# Mutating an antibody against a helical patch of a VRR-NUC protein

An arginine stands out on one helix of the target, a VRR-NUC domain-containing protein from Candidatus Competibacteraceae. Its side chain offers a binder both a charged tip to pair with and a long stem to lie against. The binder was an antibody Fv, and each mutant was built on the best design so far. All structures and binding effects were predicted by computation, and none was measured.

Target sequence: MPRAFRLVPDNPKEVDRQAEIIRYLIAEPKVKFIIRVNGGGRFIKGAFVWFYKLFVKGYEPQHGKGVSDLIGLLRDGRFFAIEVKRPDSETKQDRAALQAAFLKIVQESGGVSGIAETWRDAKKIITGEQA

Starting Fv: VH: QVQLVQSGAEVKKPGASVKVSCRASGYSFELFAFSWVRQAPGQGLEWMGWIIAALDKTDYSQKLQGRVTMTTDTSTNTVYMELRTLQSDDTAVYYCARHPLTDYDTDDKDSKWVWGQGTTVTVSS VL: DVVMTQSPLSLPVTLGQPASISCRSSQSLLKDYLFYSLNWFQQGPGQSPRRLIYKASNRDSGVPDRFSGSGSGTDFTLKISRVEAEDVGVYYCMQTLQTPYTFGGGTKVEIK

Computed backbone of the complex, before any changes:
């Protein structure tokens, strides 16, 4: 069983946004499973290896990018995708467009998708709007 | 280090209500479960129920259903347990305990149960 | 409700000797084919409970290795390989498979 590794903040106000979102999603009854997707790649024995490739019909393959940070399945069978946006980070224009395209593909295919900064955003995405 | 600090001892008459508070330190208050567990003098531990703010969910033991209410105040990281229509057999030490939302492992070091110091409630005529 | 039955109720033990506490549940505690949702708690005199063991056999951090848990299905055991003076108190098993969470009746460990 895979286990993500992270540090507990020394200051209560310093929280790992992705960690909080994952903690919520694991406990959310509507969620069947979650996959935390690592973008990019690393060197292995002197060769660079991308963590994944994304193939979409009619589009160029994407290497180590394009898939949302968190993907998974809802108990009703729908795929979900959540892009995690940190408040103090800048997303380059080409990465933002690619992230938006992936979320759009998921939504148009009958899945659930969105951008979350907080666990509350993720809850809104998974459960729909309050009311 | 997470700590749970409970309100002080209470003496009540039969028929009254008591509301015990439990203030938690640390982060992500809403993403933990808080159970209340009581222990009558010389007796074992009895789970009363739990509250999970992130899921908008409470679950009370059937024995206490209708008499117990648990709420949270996220602005102060405080959990409340109110027990109504007190009887003498409600005399006990009441503990709050913070624990994970699920039994599954996470990437988080917050897998432990953390207990408050206990609040003695005495119900006597 | 899942009924938890502990034995013995009282366990006087000579210092340095082993102790063994039994816990039986009214139904299997296996969760999702992965693990047993069985916990062991220790409560020293005048103290709040503290968890020693989770998932039947995993020690919490800071718990001495003289404590071990074992068992499967409905039958579980807590062992103390060499009882020390600080081990005096009441031990409870508790299932967290389903609500209401339920405790065993407790086992009072005393040095004789």
């Amino acid at each position: 069983m895979p286990r993500a590794f992270r540090l507990v903040p020394d200051n209560p106000k310093e929280v790992d946004r992705q960690a909080e979102i994952i903690r919520y999603l694991i406990a959310e009854p509507k969620v069947k499973f979650i996959i935390r997707v690592n973008g990019g790649g690393r060197f292995i024995k002197g060769a660079f290896v991308w963590f994944y490739k994304l193939f979409v019909k009619g589009y160029e393959p994407q290497h180590g990018k394009g898939v949302s940070d968190l993907i998974g399945l809802l108990r009703d069978g729908r795929f979900f995708a959540i892009e995690v946006k940190r408040p103090d980070s800048e997303t380059k224009q080409d990465r933002a467009a690619l992230q938006a395209a992936f979320l759009k593909i998921v939504q148009e295919s009958g899945g659930v998708s969105g951008i979350a900064e907080t666990w509350r955003d993720a809850k809104k995405i998974i459960t729909g709007e309050q009311a | 280090q997470v700590q749970l600090v409970q309100s002080g001892a209470e003496v009540k008459k039969p028929g009254a209500s008591v509301k015990v508070s439990c203030r938690a330190s640390g982060y992500s208050f809403e993403l933990f479960a808080f159970s209340w567990v009581r222990q009558a003098p010389g007796q074992g531990l009895e789970w009363m129920g739990w509250i999970i703010a992130a899921l908008d969910k409470t679950d009370y033991s059937q024995k206490l259903q209708g008499r117990v209410t648990m709420t949270t105040d996220t602005s102060t990281n405080t959990v409340y347990m109110e027990l109504r229509t007190l009887q003498s057999d409600d005399t006990a030490v009441y503990y709050c305990a913070r624990h994970p939302l699920t039994d599954y492992d996470t990437d988080d070091k917050d897998s432990k149960w953390v207990w408050g110091q206990g609040t003695t409630v005495t119900v006597s005529s | 409700d899942v009924v938890m039955t502990q034995s013995p109720l009282s366990l006087p033990v000579t210092l340095g000797q082993p102790a063994s506490i039994s816990c039986r549940s009214s139904q299997s505690l296996l969760k999702d084919y992965l693990f047993y949702s069985l916990n062991w708690f220790q409560q020293g005199p005048g103290q709040s409970p503290r968890r020693l063991i989770y998932k039947a056999s995993n020690r919490d951090s800071g718990v001495p290795d003289r404590f071990s848990g074992s068992g499967s299905g409905t039958d579980f055991t807590l062992k103390i390989s060499r009882v020390e003076a600080e081990d005096v108190g009441v031990y409870y098993c508790m299932q967290t498979l389903q609500t209401p969470y339920t405790f065993g009746g407790g086992t009072k460990v005393e040095i004789k």

The prefixes H: and L: denote the antibody's heavy and light chains, and residues without a prefix belong to the target. Numbering is sequential along each chain and follows no antibody scheme.

In the starting model, the heavy chain formed the interface. In CDR-H1, H:L31 nestled among E20, R23, Y24 and W119, while H:S28 hydrogen-bonded to E20 and H:E30 formed a salt bridge with R120. CDR-H2 reached Y24, A27, W119 and K123. CDR-H3 covered I26 and A27, and paired H:D108 and H:D110 with R23.

## CDR-H2 opposite A27

The mutation H:I52F was favored by the calculation. H:I52 had made no lasting contact with the target, whereas the phenylalanine rested on A27. Alanine leaves a helix surface fairly flat, and the larger ring probably reached it where isoleucine could not.

The pose also shifted. H:L55 left Y24 and met P29, and H:D110 packed against R23, while H:T102 lost A27 and H:D56 lost its salt bridge to K123. The gain may therefore reflect the whole rearrangement. H:I52F was carried forward.

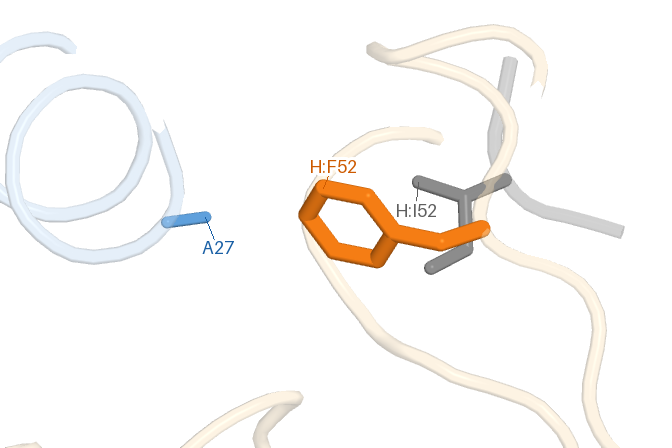
H:I52F is shown beside A27, with the old side chain in gray, the new one in orange and the target in blue. Throughout, dashed lines are the polar contacts of just the one model drawn; the description keeps to bonds found in a majority of the models.

## CDR-H3 around R23

The calculation favored the double mutant H:P100D/H:D105Y. The proline had no stable target contact, but H:D100 formed a salt bridge with R23. H:D105 had only grazed R23 and I26, whereas H:Y105 lay against both and hydrogen-bonded to the R23 backbone. Packing between H:L101 and A27, and between H:D110 and R23, was lost.

A carboxylate suits the arginine's charge, and a tyrosine can cover nonpolar atoms while donating a hydrogen bond. Because the mutations arrived together, neither could be given the credit alone. Both were kept.

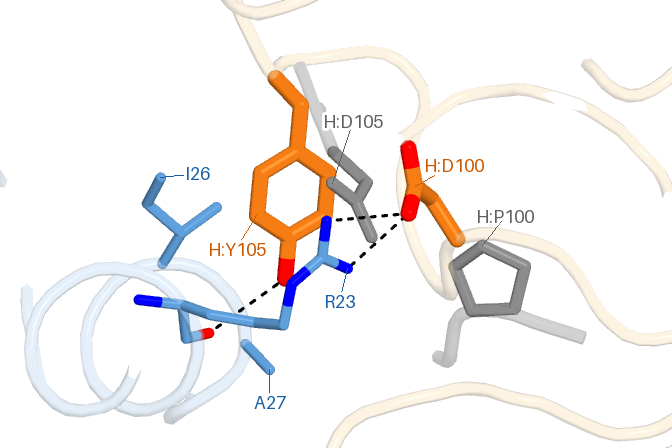
H:P100D/H:D105Y is shown with R23, I26 and A27.

Reversing the new charge with H:D100K was strongly disfavored. Where the aspartate had paired with R23, the lysine mutant could not be placed reliably on the target. A likely explanation is that it removed the salt bridge and brought a positive charge close to the arginine. H:D100 stayed.

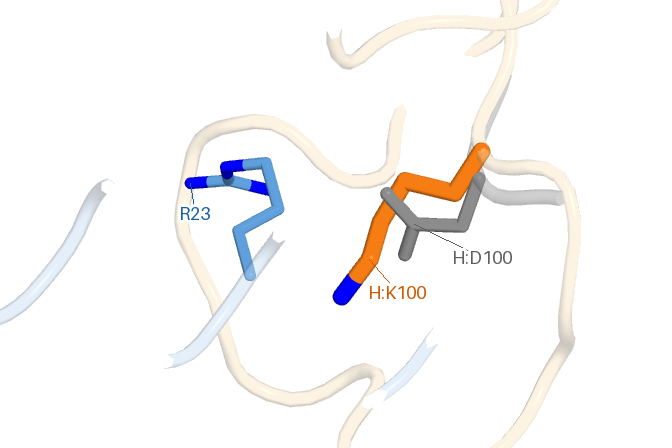
H:D100K is shown next to R23.

## CDR-H2 beside W119

H:A54V was heavily disfavored by the calculation. The alanine had sat against W119 and made a backbone hydrogen bond to K123. Valine touched both Y24 and W119, but the pose moved and that hydrogen bond disappeared. The branched side chain seemed too bulky to let the loop keep its place, and alanine was retained.

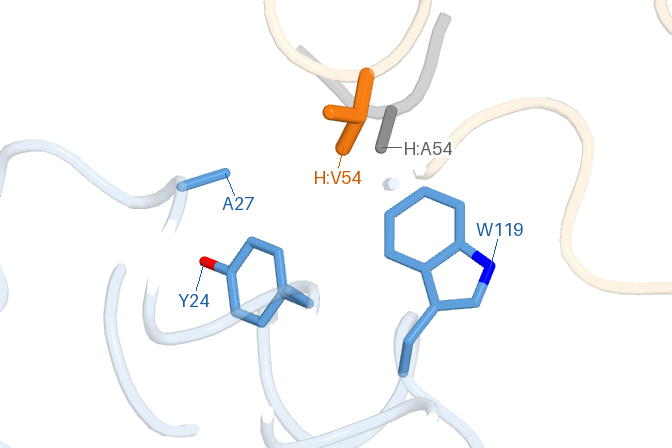
H:A54V is shown among Y24, A27 and W119.

## The outer part of CDR-H3

H:T106D was favored over the best design so far. Neither threonine nor aspartate made a persistent target contact here, so the contacts did not explain the gain. An effect on loop shape or longer-range electrostatics was possible, but remained a guess. The mutation was carried forward.

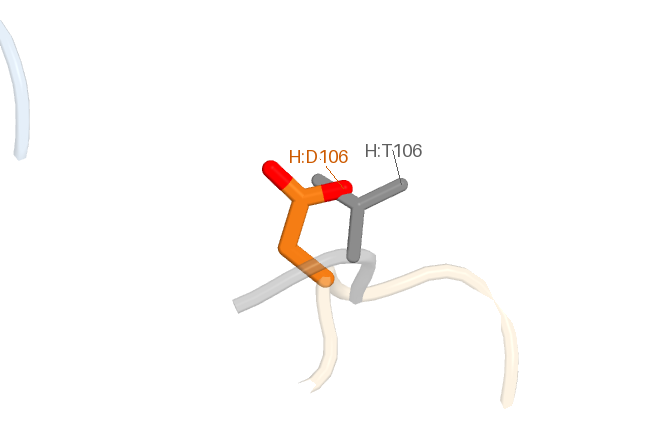
H:T106D is shown with no target residue close enough to draw.

## CDR-H2 and CDR-H3 along the R23–A27 helix

The calculation was essentially indifferent to H:F52Y. Tyrosine lay on A27 as phenylalanine had, and the salt bridge from H:D56 to K123 returned. The shared aromatic ring appeared to be what mattered, since the hydroxyl and the recovered bridge brought no clear net benefit. H:F52 remained.

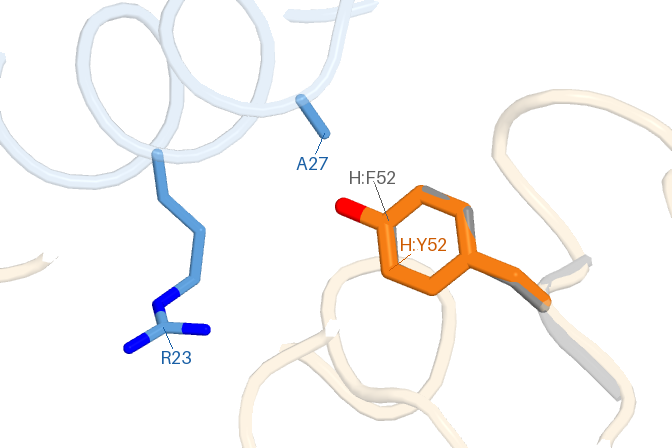
H:F52Y is shown with R23 and A27.

The pair H:A54M/H:D100Y was strongly disfavored. No dependable pose emerged to compare with the earlier contacts of H:A54 at W119 and K123, or of H:D100 at R23. Methionine may have crowded its site, and tyrosine lacked the charge for a salt bridge, but their shares of the loss could not be separated. Neither was kept.

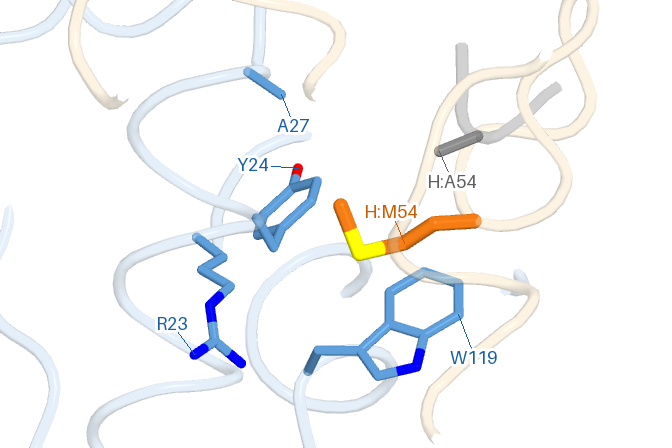
H:A54M from the double mutant is shown with R23, Y24, A27 and W119.

H:L101V was neither favored nor disfavored. Leucine had only brushed A27, and valine settled against it more fully. That closer contact brought no evident advantage, so the best design so far kept H:L101.

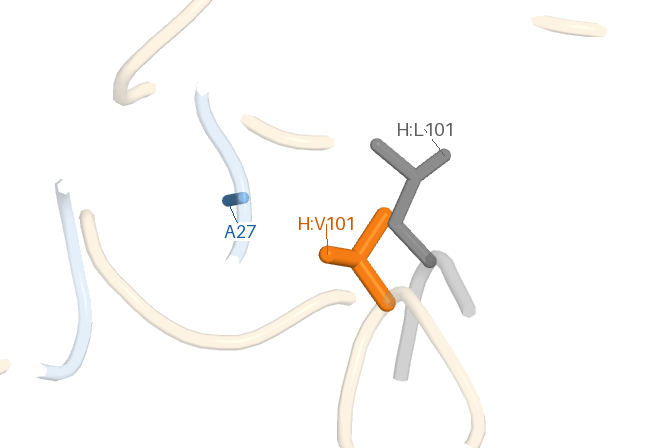
H:L101V is shown beside A27.

## CDR-H1 and CDR-H2 around Y24 and W119

The calculation disfavored H:S28N/H:A54F by a wide margin. H:N28 still touched E20 but lacked the serine's hydrogen bond. H:F54 spread across Y24, A27, W119 and K123, yet lost the backbone hydrogen bond to K123. As the pose shifted, H:L31 parted from E20 and H:L55 from A27.

A large side chain can collect contacts of its own while displacing its neighbors, which may have happened here. Either mutation could have contributed, and both were dropped.

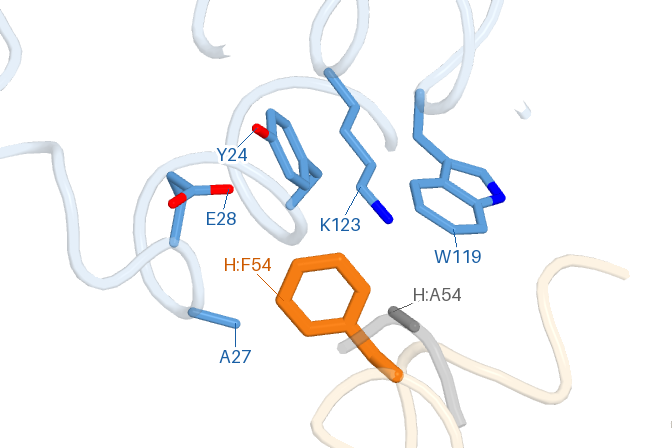
H:A54F from the double mutant is shown with Y24, A27, E28, W119 and K123.

H:L31G was sharply disfavored. Leucine had filled the space among E20, R23, Y24 and W119, and the glycine mutant yielded no trustworthy pose. Removing the side chain probably emptied a central packing site and may also have loosened the loop. H:L31 was retained.

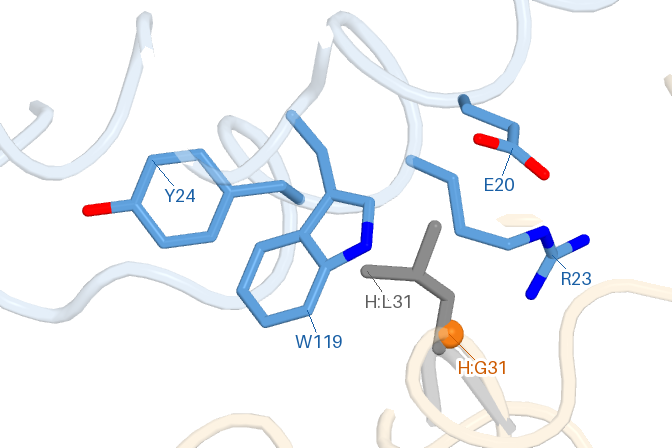
H:L31G is overlaid on the earlier design's pose, with E20, R23, Y24 and W119.

Placing a lysine in CDR-H2, H:A54K, was strongly disfavored by the calculation. Alanine had fitted against W119 with its backbone bonded to K123, whereas this mutant had no well-defined placement. Repulsion from R120 or K123 was conceivable. However, uncharged valine had also fared badly here, making size the simpler explanation. Alanine stayed.

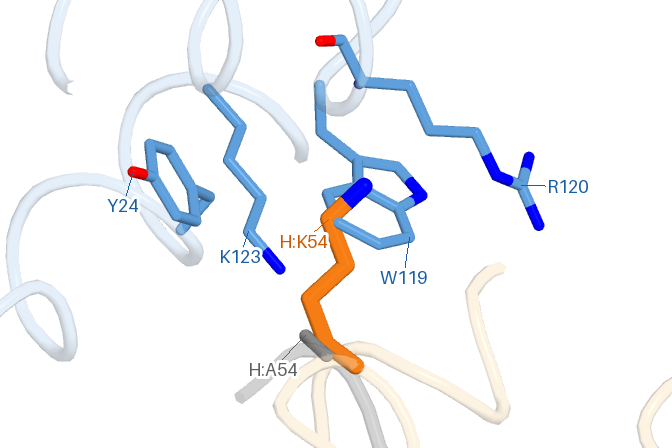
H:A54K is overlaid on the earlier design's pose, with Y24, W119, R120 and K123.

## CDR-H3 over I26

H:Y104H/H:Y105R was disfavored. Histidine packed against I26, which H:Y104 had hardly reached, but H:R105 held no consistent target contact. The packing of H:Y105 on R23 and I26 was gone, along with its hydrogen bond to the R23 backbone. The pose shifted, and H:D56 regained its bridge to K123.

Exchanging a well-seated ring for a positive charge near R23 plausibly outweighed those gains, although neither mutation was tested alone. Both tyrosines were kept.

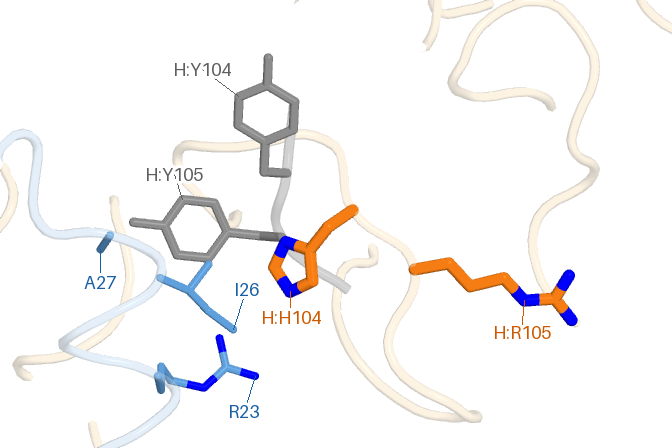
H:Y104H/H:Y105R is shown with R23, I26 and A27.

## The W119 and A27 contacts

H:A54V, tried again with H:D106 now present, was strongly disfavored. As before, valine added a contact with Y24 and kept W119, while the pose moved and the backbone hydrogen bond to K123 was lost. The change in CDR-H3 had apparently made no more room in CDR-H2, and H:A54 remained.

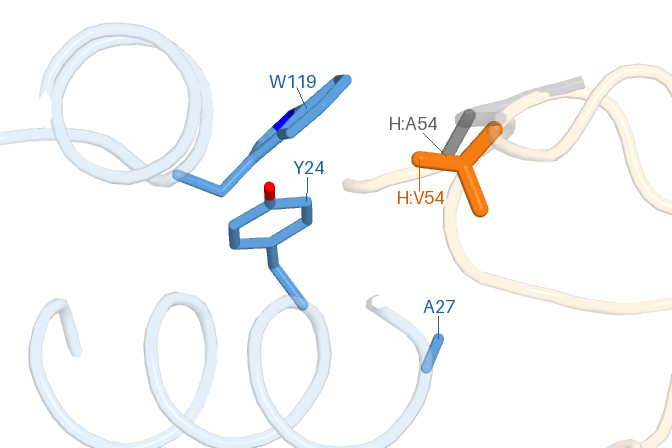
H:A54V is shown with Y24, A27 and W119.

H:L101I left the prediction about where it was. Isoleucine turned the leucine's glancing touch on A27 into packing, as valine had. The position seemed to accept these aliphatic side chains about equally, and the mutation was not adopted.

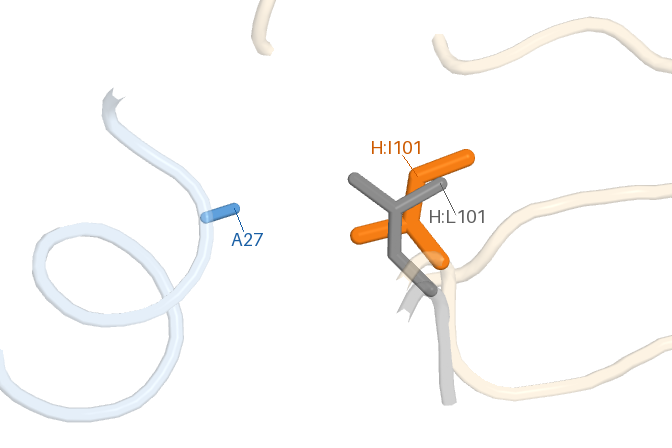
H:L101I is shown next to A27.

## The whole interface

The best design overall carried H:I52F/H:P100D/H:D105Y/H:T106D, with the light chain unchanged. The calculation strongly favored it over the starting Fv, although confidence in its predicted interface was only moderate.

Final Fv: VH: QVQLVQSGAEVKKPGASVKVSCRASGYSFELFAFSWVRQAPGQGLEWMGWIFAALDKTDYSQKLQGRVTMTTDTSTNTVYMELRTLQSDDTAVYYCARHDLTDYYDDDKDSKWVWGQGTTVTVSS VL: DVVMTQSPLSLPVTLGQPASISCRSSQSLLKDYLFYSLNWFQQGPGQSPRRLIYKASNRDSGVPDRFSGSGSGTDFTLKISRVEAEDVGVYYCMQTLQTPYTFGGGTKVEIK

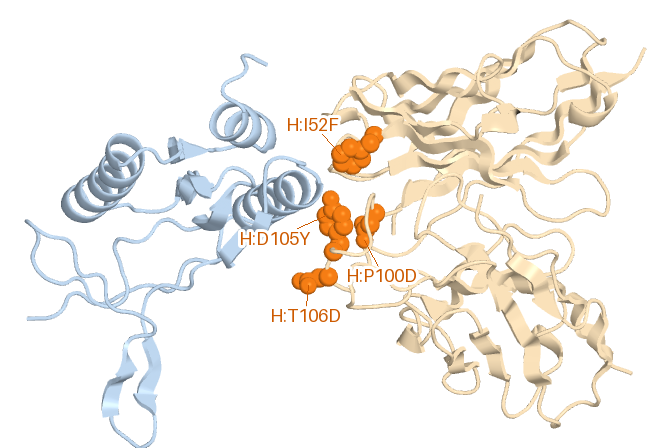
The final complex is shown with the target in pale blue, the binder in pale orange and the side chains that differ from the start as orange spheres.

Against this target, the predictions favored a hydrophobic side chain, H:L31, seated among E20, R23, Y24 and W119. Around it, H:S28 hydrogen-bonded to E20, H:E30 paired with R120 and H:F32 touched R23, though none of these was tested alone. In CDR-H2, they favored an aromatic ring at H:52 over A27 and a small alanine at H:54 beside W119, with the untested H:L55 covering A27 and P29.

In CDR-H3, the favored combination was an acid at H:100 for the charge of R23 and a tyrosine at H:105 across R23 and I26. Aspartate was preferred to threonine at H:106 for no visible reason, while H:101 accepted leucine, valine or isoleucine.

The changes to avoid, according to the predictions, were stripping the side chain from H:31, enlarging H:54 and placing a positive charge near R23, at H:100 and probably at H:105. Added contacts were a poor guide on their own, especially when the pose moved and an existing hydrogen bond was lost.